Student: The target is DNA polymerase III subunit alpha: MASDLMLHEGKMVRIVADFIADKPVRTKRGDYMKFGTFLDVEGSFIDTVHFPPSLKQYPLNTAGIYLIEGKVVLDFGCPSIEVSWIGRMPLKPDPRSE

The starting antibody Fv, numbered sequentially along each chain, is: VH: QVQLVQSGAEVKKPGSSVKVSCKASGGSFDIYRFSWVRQAPGQGLEWMGRILPIIGRINYAQKFQGRVTITADKSTSTAYMELSSLRSEDTAVYYCARSLDDLVITRLLLAMAVWGQGTAVTVSS VL: DIQMTQSPSSLSASVGDRVTITCRASQSISDYLSWYQQKPGKAPKLLIYAASTLQSGVPSRFSGSGSGTDFTLTITSLQPEDFATYYCQQQDITSTTFGQGTKVEIK

Backbone model:
Amino acid sequence: MASDLMLHEGKMVRIVADFIADKPVRTKRGDYMKFGTFLDVEGSFIDTVHFPPSLKQYPLNTAGIYLIEGKVVLDFGCPSIEVSWIGRMPLKPDPRSE
Amino acid sequence: QVQLVQSGAEVKKPGSSVKVSCKASGGSFDIYRFSWVRQAPGQGLEWMGRILPIIGRINYAQKFQGRVTITADKSTSTAYMELSSLRSEDTAVYYCARSLDDLVITRLLLAMAVWGQGTAVTVSS
Amino acid sequence: DIQMTQSPSSLSASVGDRVTITCRASQSISDYLSWYQQKPGKAPKLLIYAASTLQSGVPSRFSGSGSGTDFTLTITSLQPEDFATYYCQQQDITSTTFGQGTKVEIK
């Protein structure tokens, strides 16, 4: 849950969250990166950072629910996830999980 | 209460393939990671790879890349490991193991909390 | 790959002894380390995860410590059922590595 992120600074975490918005930014070297905003199941916002290697392998273009893995970093006292892996969750629950 | 039940022992010839199954019962399947670990006689534990079934993410140990295929069948709650081009040094007990953490736990722990009984695979001519 | 080196490779100890097993990582792994116990003919059993957190159902005589590169498993009062081989394991989201094992013989 996003509420736990402060407890895990510097640690690898995983969150399942809904993609809300992105902000593309050019790096000094001309590559581009993104900041992401996601909403967890409890309604808390999660900020993500997608550096060029991650963004090339895992583009963030499509609405949906994602599994986000990465390291928690603090930016100005606020936690964000430096993404190492991200993948889109299925749109429907697996019937057998009920 | 979850149990992992693996397929029975196998005797194989060099150059062939083996596919070991690992059926999960008594708990959720899709949202946990399943690893394959082998142990040759008198030797230590060797991780082979891991799958997260709900999203289809697979990671292979570099040593086995190209020879191992890990899959999962969500409809039967069963993970599979197939090792091809068998050699005598592939003689081992093959274990499946389920992670401690599911998708709800924020911190990635990846510890292998639940283990199958193991499947003995003997490769001999 | 991160290499995990356990020490000692084997040891003999009496019931009631304090036993210490160490595990060293070739590079920092923070607290991403687990300990397992394996008895002959059986699957491994998780003892400790996140370096120091005791798994449910594991006796309190087991404890883990360390962070970074150096980790320790301690058994404070060795019991006859603790005869086993012990493995450390570093955890990583793409790959993982076991130490080579430490055989504990009760004598």

Tutor: Every structure and binding outcome here is computed, and nothing has been measured.

Student: The first variant is H:L108N+L:S30R. H:L108, in CDR-H3, hydrogen-bonds backbone to backbone with target M12 and lies against M12, V13, R14 and E69, while L:S30 grazes target K11. Is the pair harmful or helpful?

Tutor: Very harmful, by prediction. No reliable complex emerges, so there are no new contacts to read. Asparagine may suit leucine's greasy seat poorly, and arginine may repel K11, but either substitution could be responsible.

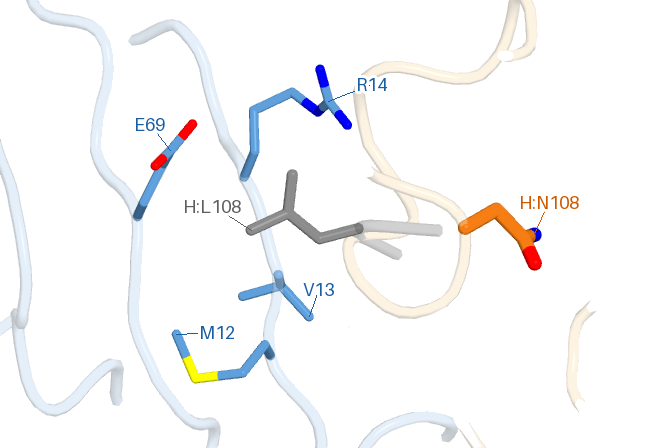
H:L108N beside target M12, V13, R14 and E69, laid onto the earlier pose, with the old side chain gray, the new one orange and the target blue. Here and below, any dashes link polar atoms that lie close in one sampled model; the description keeps to bonds found in a majority of the models.

Student: In H:L52I+H:T106L+L:Y32E, H:L52 brushes target L67 and L:Y32 hydrogen-bonds to the M12 backbone. H:T106 bonds to the backbones of M1 and R14 and touches H8, V13 and I15. Should these go into affinity maturation?

Tutor: Yes, they seem to boost predicted binding greatly, and this becomes the reference. H:L106 gives up the M1 bond but adds D4 and L5 to its contacts, while H:I52 and L:E32 only skim the target. Leucine plausibly fills a largely nonpolar patch between helix and strand, though three things change together.

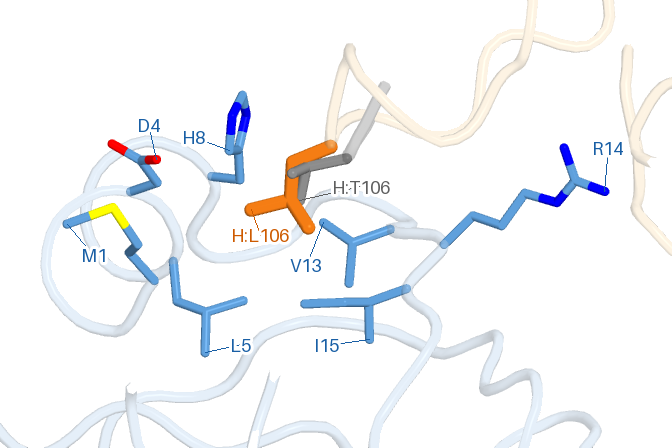
H:T106L among target M1, D4, L5, H8, V13, R14 and I15.

Student: H:D101 forms a salt bridge with target R14, and L:I93 rests on M12 and S84. Does H:D101Y+L:I93V give better affinity than the reference?

Tutor: No, much poorer predicted affinity, with no trustworthy pose. Losing the negative charge beside R14 is a plausible cause, although tyrosine's bulk or the shorter valine could also matter.

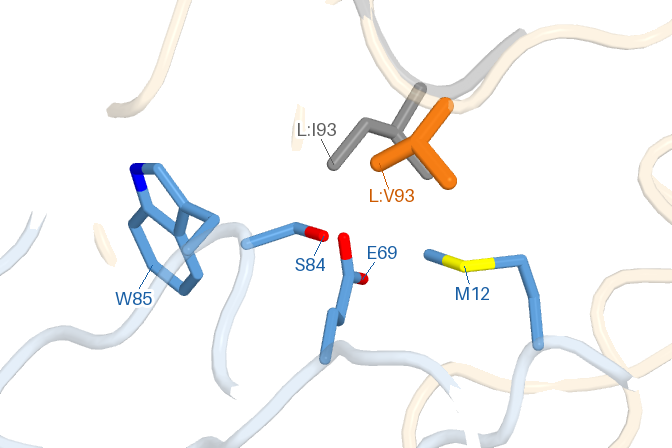
L:I93V laid onto the earlier pose, near target M12, E69, S84 and W85.

Student: In CDR-H2, H:I55 contacts target L67, W85, G87 and R88, and H:R57 pairs with E69 while leaning on W85. Will the target be bound less tightly after H:I55V+H:R57K?

Tutor: No, more tightly in the prediction, so both enter the reference. The binder shifts: H:V55 meets Y58 and W85, and H:K57 keeps W85 without the salt bridge. H:I31 gains L67 and M89, and H:I52 gains W85. Smaller side chains may let the loops settle better, despite a few contacts lost elsewhere.

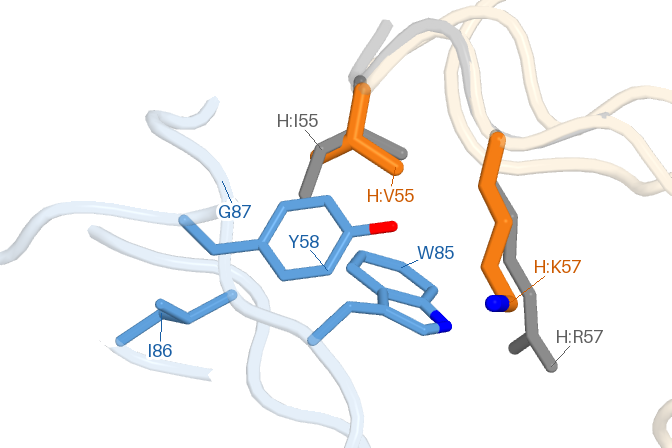
H:I55V+H:R57K near target Y58, W85, I86 and G87, with the old binder laid onto the new pose.

Student: H:I52 now sits against target W85, and L:I93 against M12. Does H:I52L+L:I93L harm or help the complex?

Tutor: Neither; it is predicted to be roughly neutral, and the reference stays. Each leucine keeps the same partner, with small gains and losses elsewhere. Both sites seem to tolerate a similar hydrophobic side chain.

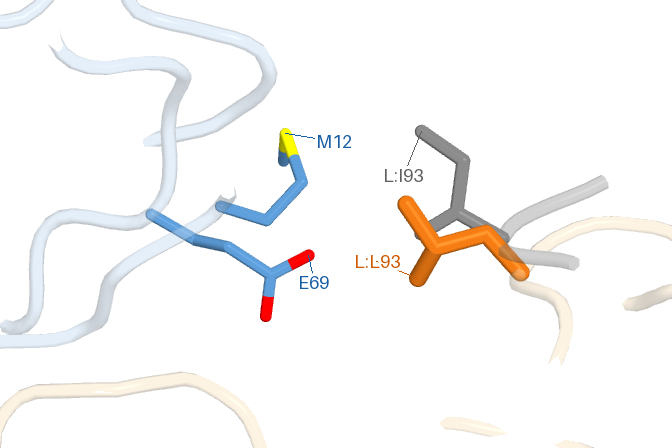
L:I93L beside target M12 and E69.

Student: Consider H:D101L+H:L103R+L:I93H. H:D101 pairs with target R14, H:L103 touches R14, V16 and L67, and L:I93 touches M12. Do these belong in the maturation round?

Tutor: No, they seem to undermine predicted binding badly, and no dependable pose results. Removing an acid and adding an arginine beside R14 probably turns attraction into repulsion, though the histidine's share is unknown.

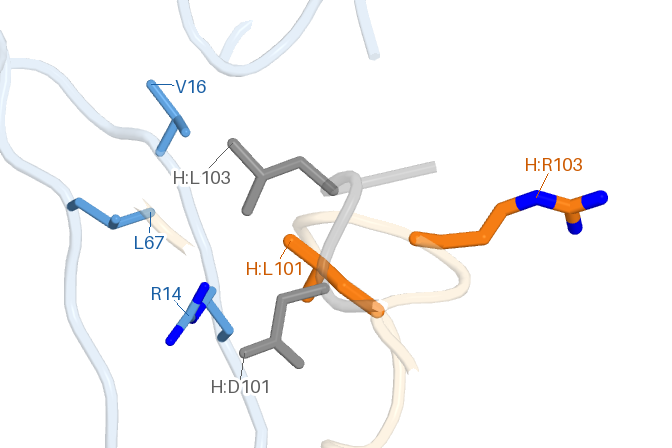
H:L103R and H:D101L near target R14, V16 and L67.

Student: H:I31 makes a backbone hydrogen bond with target R14 and touches L67 and M89. H:L106 covers D4, L5, H8, V13 and I15. Does H:I31V+H:L106T improve on the reference's affinity?

Tutor: No, predicted affinity is poorer. H:V31 preserves its contacts, but H:T106 loses all that packing and keeps only the backbone bond to R14. This points to threonine being too small and polar for the patch.

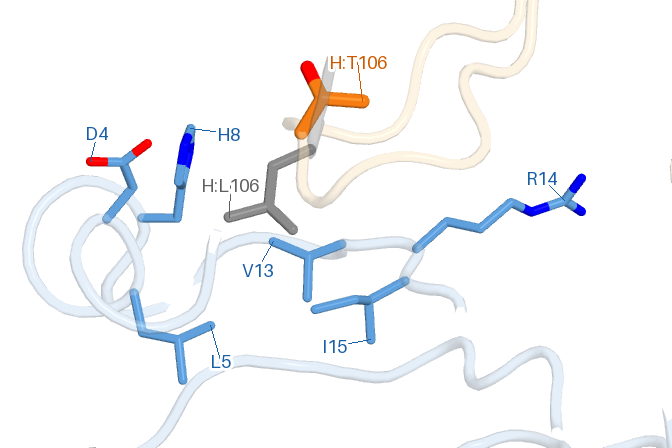
H:L106T among target D4, L5, H8, V13, R14 and I15.

Student: H:R33 pairs with target E69 but sits near the like-charged R14. H:V55 touches Y58 and W85, and H:L103 touches R14, V16 and L67. Is the hold looser after H:R33S+H:V55A+H:L103F?

Tutor: Yes, far looser by prediction, and the complex cannot be placed with confidence. Serine and alanine may leave gaps by E69 and W85, and phenylalanine may crowd its site. These effects can't be separated.

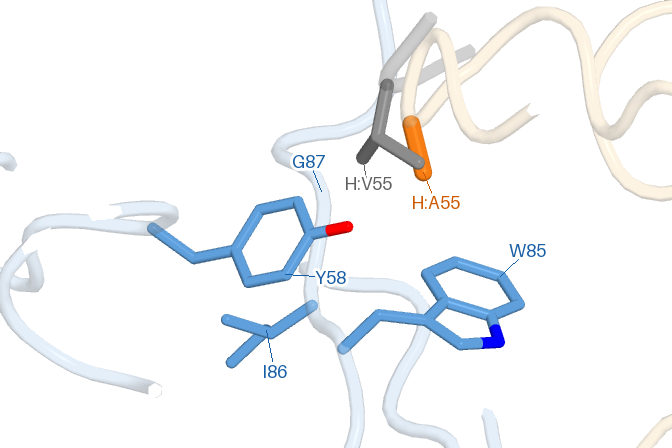
H:V55A near target Y58, W85, I86 and G87.

Student: H:K57 leans on target W85, and H:L106 spans the patch between helix and strand. Is H:K57W+H:L106F harmful or helpful?

Tutor: Strongly harmful in the model. H:W57 reaches L67, E69, W85 and I86, but its neighbour H:I54 loses L67 and W85. H:F106 retains only I15 and the R14 backbone bond. The rings probably fit poorly and displace useful packing.

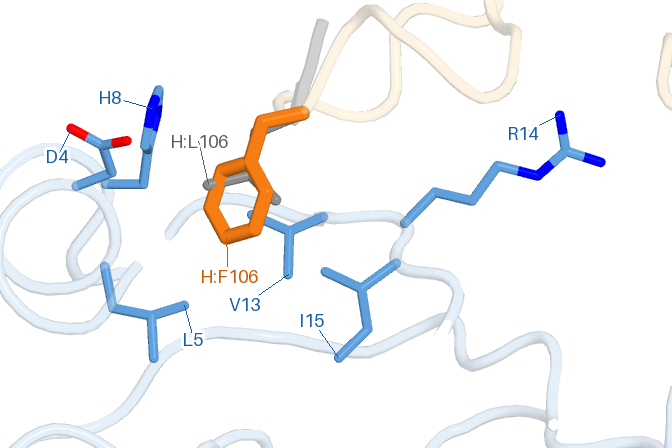
H:L106F among target D4, L5, H8, V13, R14 and I15.

Student: H:R33 still lies between target E69 and R14, and H:S99 has no steady contact. Should H:R33Y+H:S99Q go into maturation?

Tutor: Yes, the pair seems to raise predicted binding, and it joins the reference. H:Y33 rests on E69 and hydrogen-bonds to it and to W85, while H:Q99 hydrogen-bonds to R14. The R14 salt bridge passes from H:D101 to H:D102, and H:L106 loses its backbone bond. Tyrosine likely serves E69 without repelling R14, but the credit belongs to the pair.

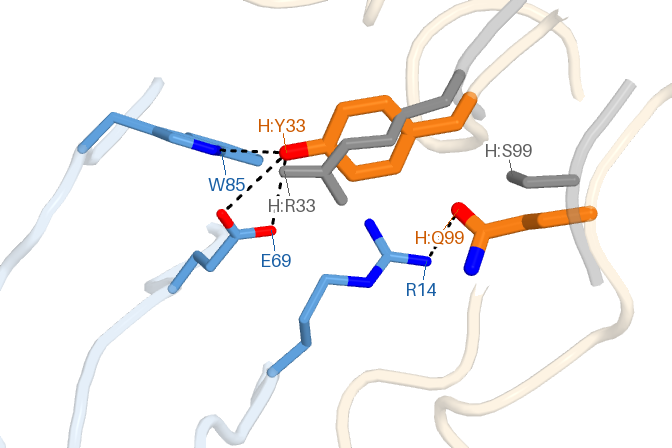
H:R33Y+H:S99Q with target R14, E69 and W85.

Student: H:I31 contacts target R14, L67 and M89, and H:I54 lies over L67, W85 and G87. Does H:I31Y+H:I54Q bring better affinity?

Tutor: No, far poorer predicted affinity. H:Y31 keeps its contacts and adds P90, whereas H:Q54 trades its packing for a hydrogen bond to the R88 backbone. That bond probably cannot repay the lost hydrophobic cover, though tyrosine may contribute to the drop.

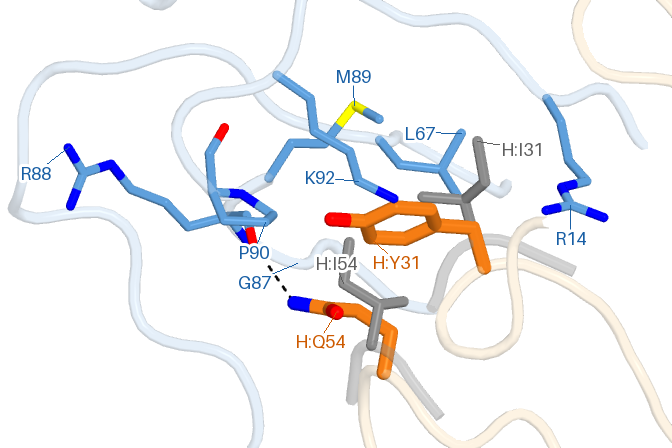
H:I31Y+H:I54Q near target R14, L67, G87, R88, M89, P90 and K92.

Student: H:V55 touches target Y58 and W85, and H:D102 holds the R14 salt bridge. Will binding be less tight with H:V55L+H:D102W?

Tutor: Yes, it is expected to be much less tight. The binder moves, with H:L55 on L67, W85 and G87, and H:W102 on R14, V16 and L67. The salt bridge goes, as do H:I31's packing and H:Y33's bond to W85. The added bulk seems to cost more than it gains.

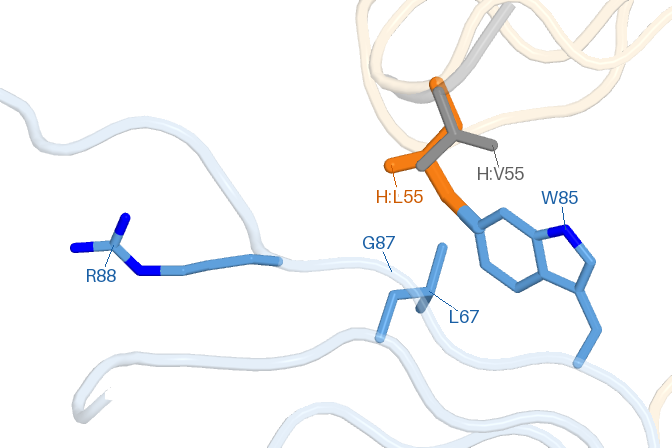
H:V55L near target L67, W85, G87 and R88, with the old binder laid onto the new pose.

Student: H:I54 covers target L67, W85 and G87, and H:L103 touches R14. Does H:I54T+H:L103F help or harm?

Tutor: It is predicted to harm. H:T54 keeps the same partners and H:F103 adds L67, so the contacts don't explain the decline. Threonine may simply offer that surface less nonpolar area.

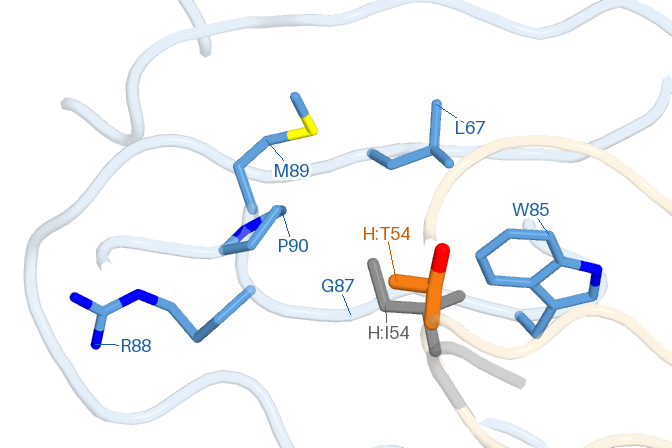
H:I54T near target L67, W85, G87, R88, M89 and P90.

Student: In H:D102N+L:Q91Y+L:I93S, H:D102 pairs with target R14, L:Q91 has no lasting contact, and L:I93 grazes E69. Should maturation include these?

Tutor: No, they seem to weaken predicted binding severely. H:N102 only brushes R14, H:L103 slips off it, and neither new light-chain residue holds the target. Asparagine has nearly aspartate's shape without its charge, so the lost salt bridge is the leading suspect, though not an isolated one.

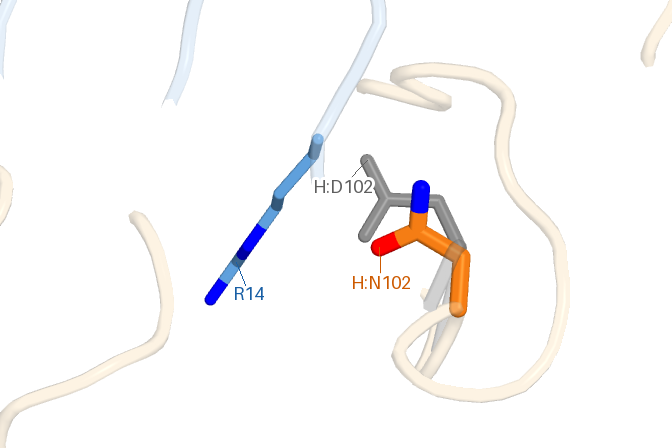
H:D102N beside target R14.

Student: H:Y32 skims target R14 and R96, H:D101 now has no steady partner, and H:L106 fills its patch. Does H:Y32R+H:D101A+H:L106I beat the reference on affinity?

Tutor: No, computed affinity is much poorer. H:I106 keeps the patch and regains the R14 backbone bond, H:R32 finds no partner, and H:A101 grazes R14. The pose shifts, and both H:Q99 and H:L103 lose R14. A more positive binder may suit this arginine poorly, even where the changed residues scarcely touch it.

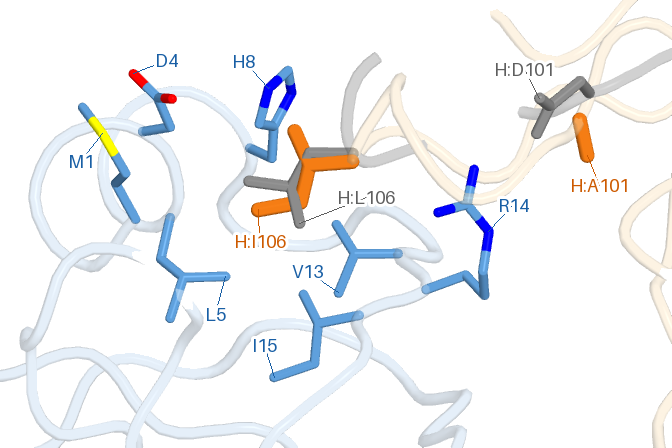
H:L106I and H:D101A, with target M1, D4, L5, H8, V13, R14 and I15.

Student: H:I52 rests on target W85, and H:Q99 hydrogen-bonds to R14. Is the target held less tightly after H:I52L+H:Q99A?

Tutor: Yes, far less tightly by prediction. H:L52 stays on W85, but H:A99 loses R14, and H:D102's salt bridge disappears too. Since H:I52L was in a neutral variant earlier, the alanine is the likelier cause; glutamine may help position R14 for the aspartate.

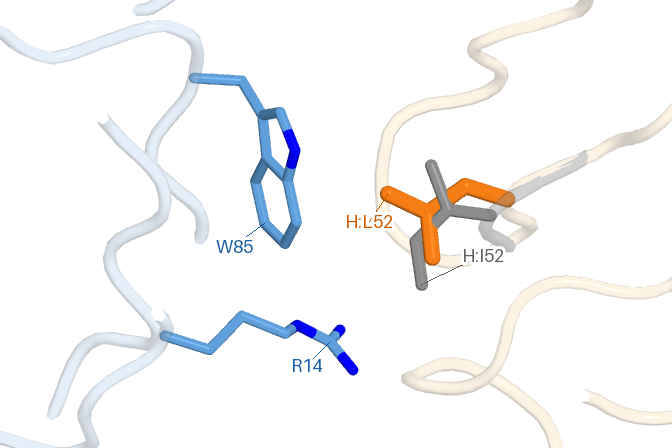
H:I52L near target R14 and W85.

Student: Which design is best overall?

Tutor: The one carrying H:R33Y+H:L52I+H:I55V+H:R57K+H:S99Q+H:T106L+L:Y32E. It is predicted to bind far better than the start, with a confidently modelled interface: VH: QVQLVQSGAEVKKPGSSVKVSCKASGGSFDIYYFSWVRQAPGQGLEWMGRIIPIVGKINYAQKFQGRVTITADKSTSTAYMELSSLRSEDTAVYYCARQLDDLVILRLLLAMAVWGQGTAVTVSS VL: DIQMTQSPSSLSASVGDRVTITCRASQSISDELSWYQQKPGKAPKLLIYAASTLQSGVPSRFSGSGSGTDFTLTITSLQPEDFATYYCQQQDITSTTFGQGTKVEIK

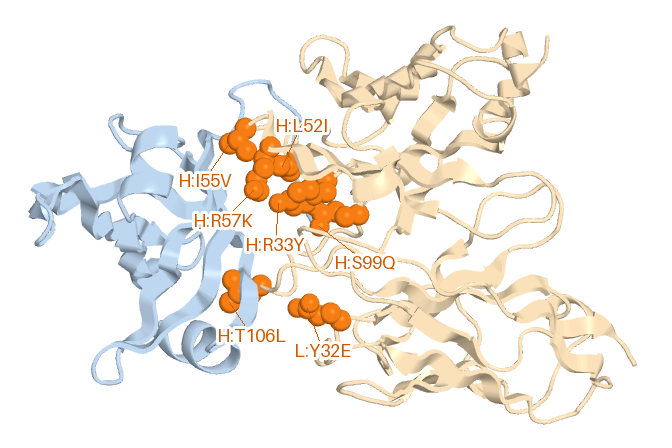
The whole final complex, with the target pale blue, the binder pale orange and side chains that differ from the start as orange spheres.

Student: What does this target want from a binder?

Tutor: The predictions favor an interface carried by the heavy chain. Target R14 wants an acidic partner and a neutral hydrogen-bonding one, here H:D102 and H:Q99, with H:L103 alongside. Tyrosine at H:33 suits E69 and W85. Leucine at H:106 fills the patch around L5, V13 and I15, and H:L108 lies along the strand at M12.

The surface around L67, W85 and M89 favors modest aliphatic side chains: H:I31, H:I54, H:V55, and isoleucine or leucine at H:52, with H:K57 also against W85.

Most substitutions come in groups, so individual blame is uncertain. Still, the predictions argue against removing acids or adding positive charge near R14, putting polar residues at H:54, H:106 or H:108, and placing bulky rings at H:57, H:102, H:103 or H:106.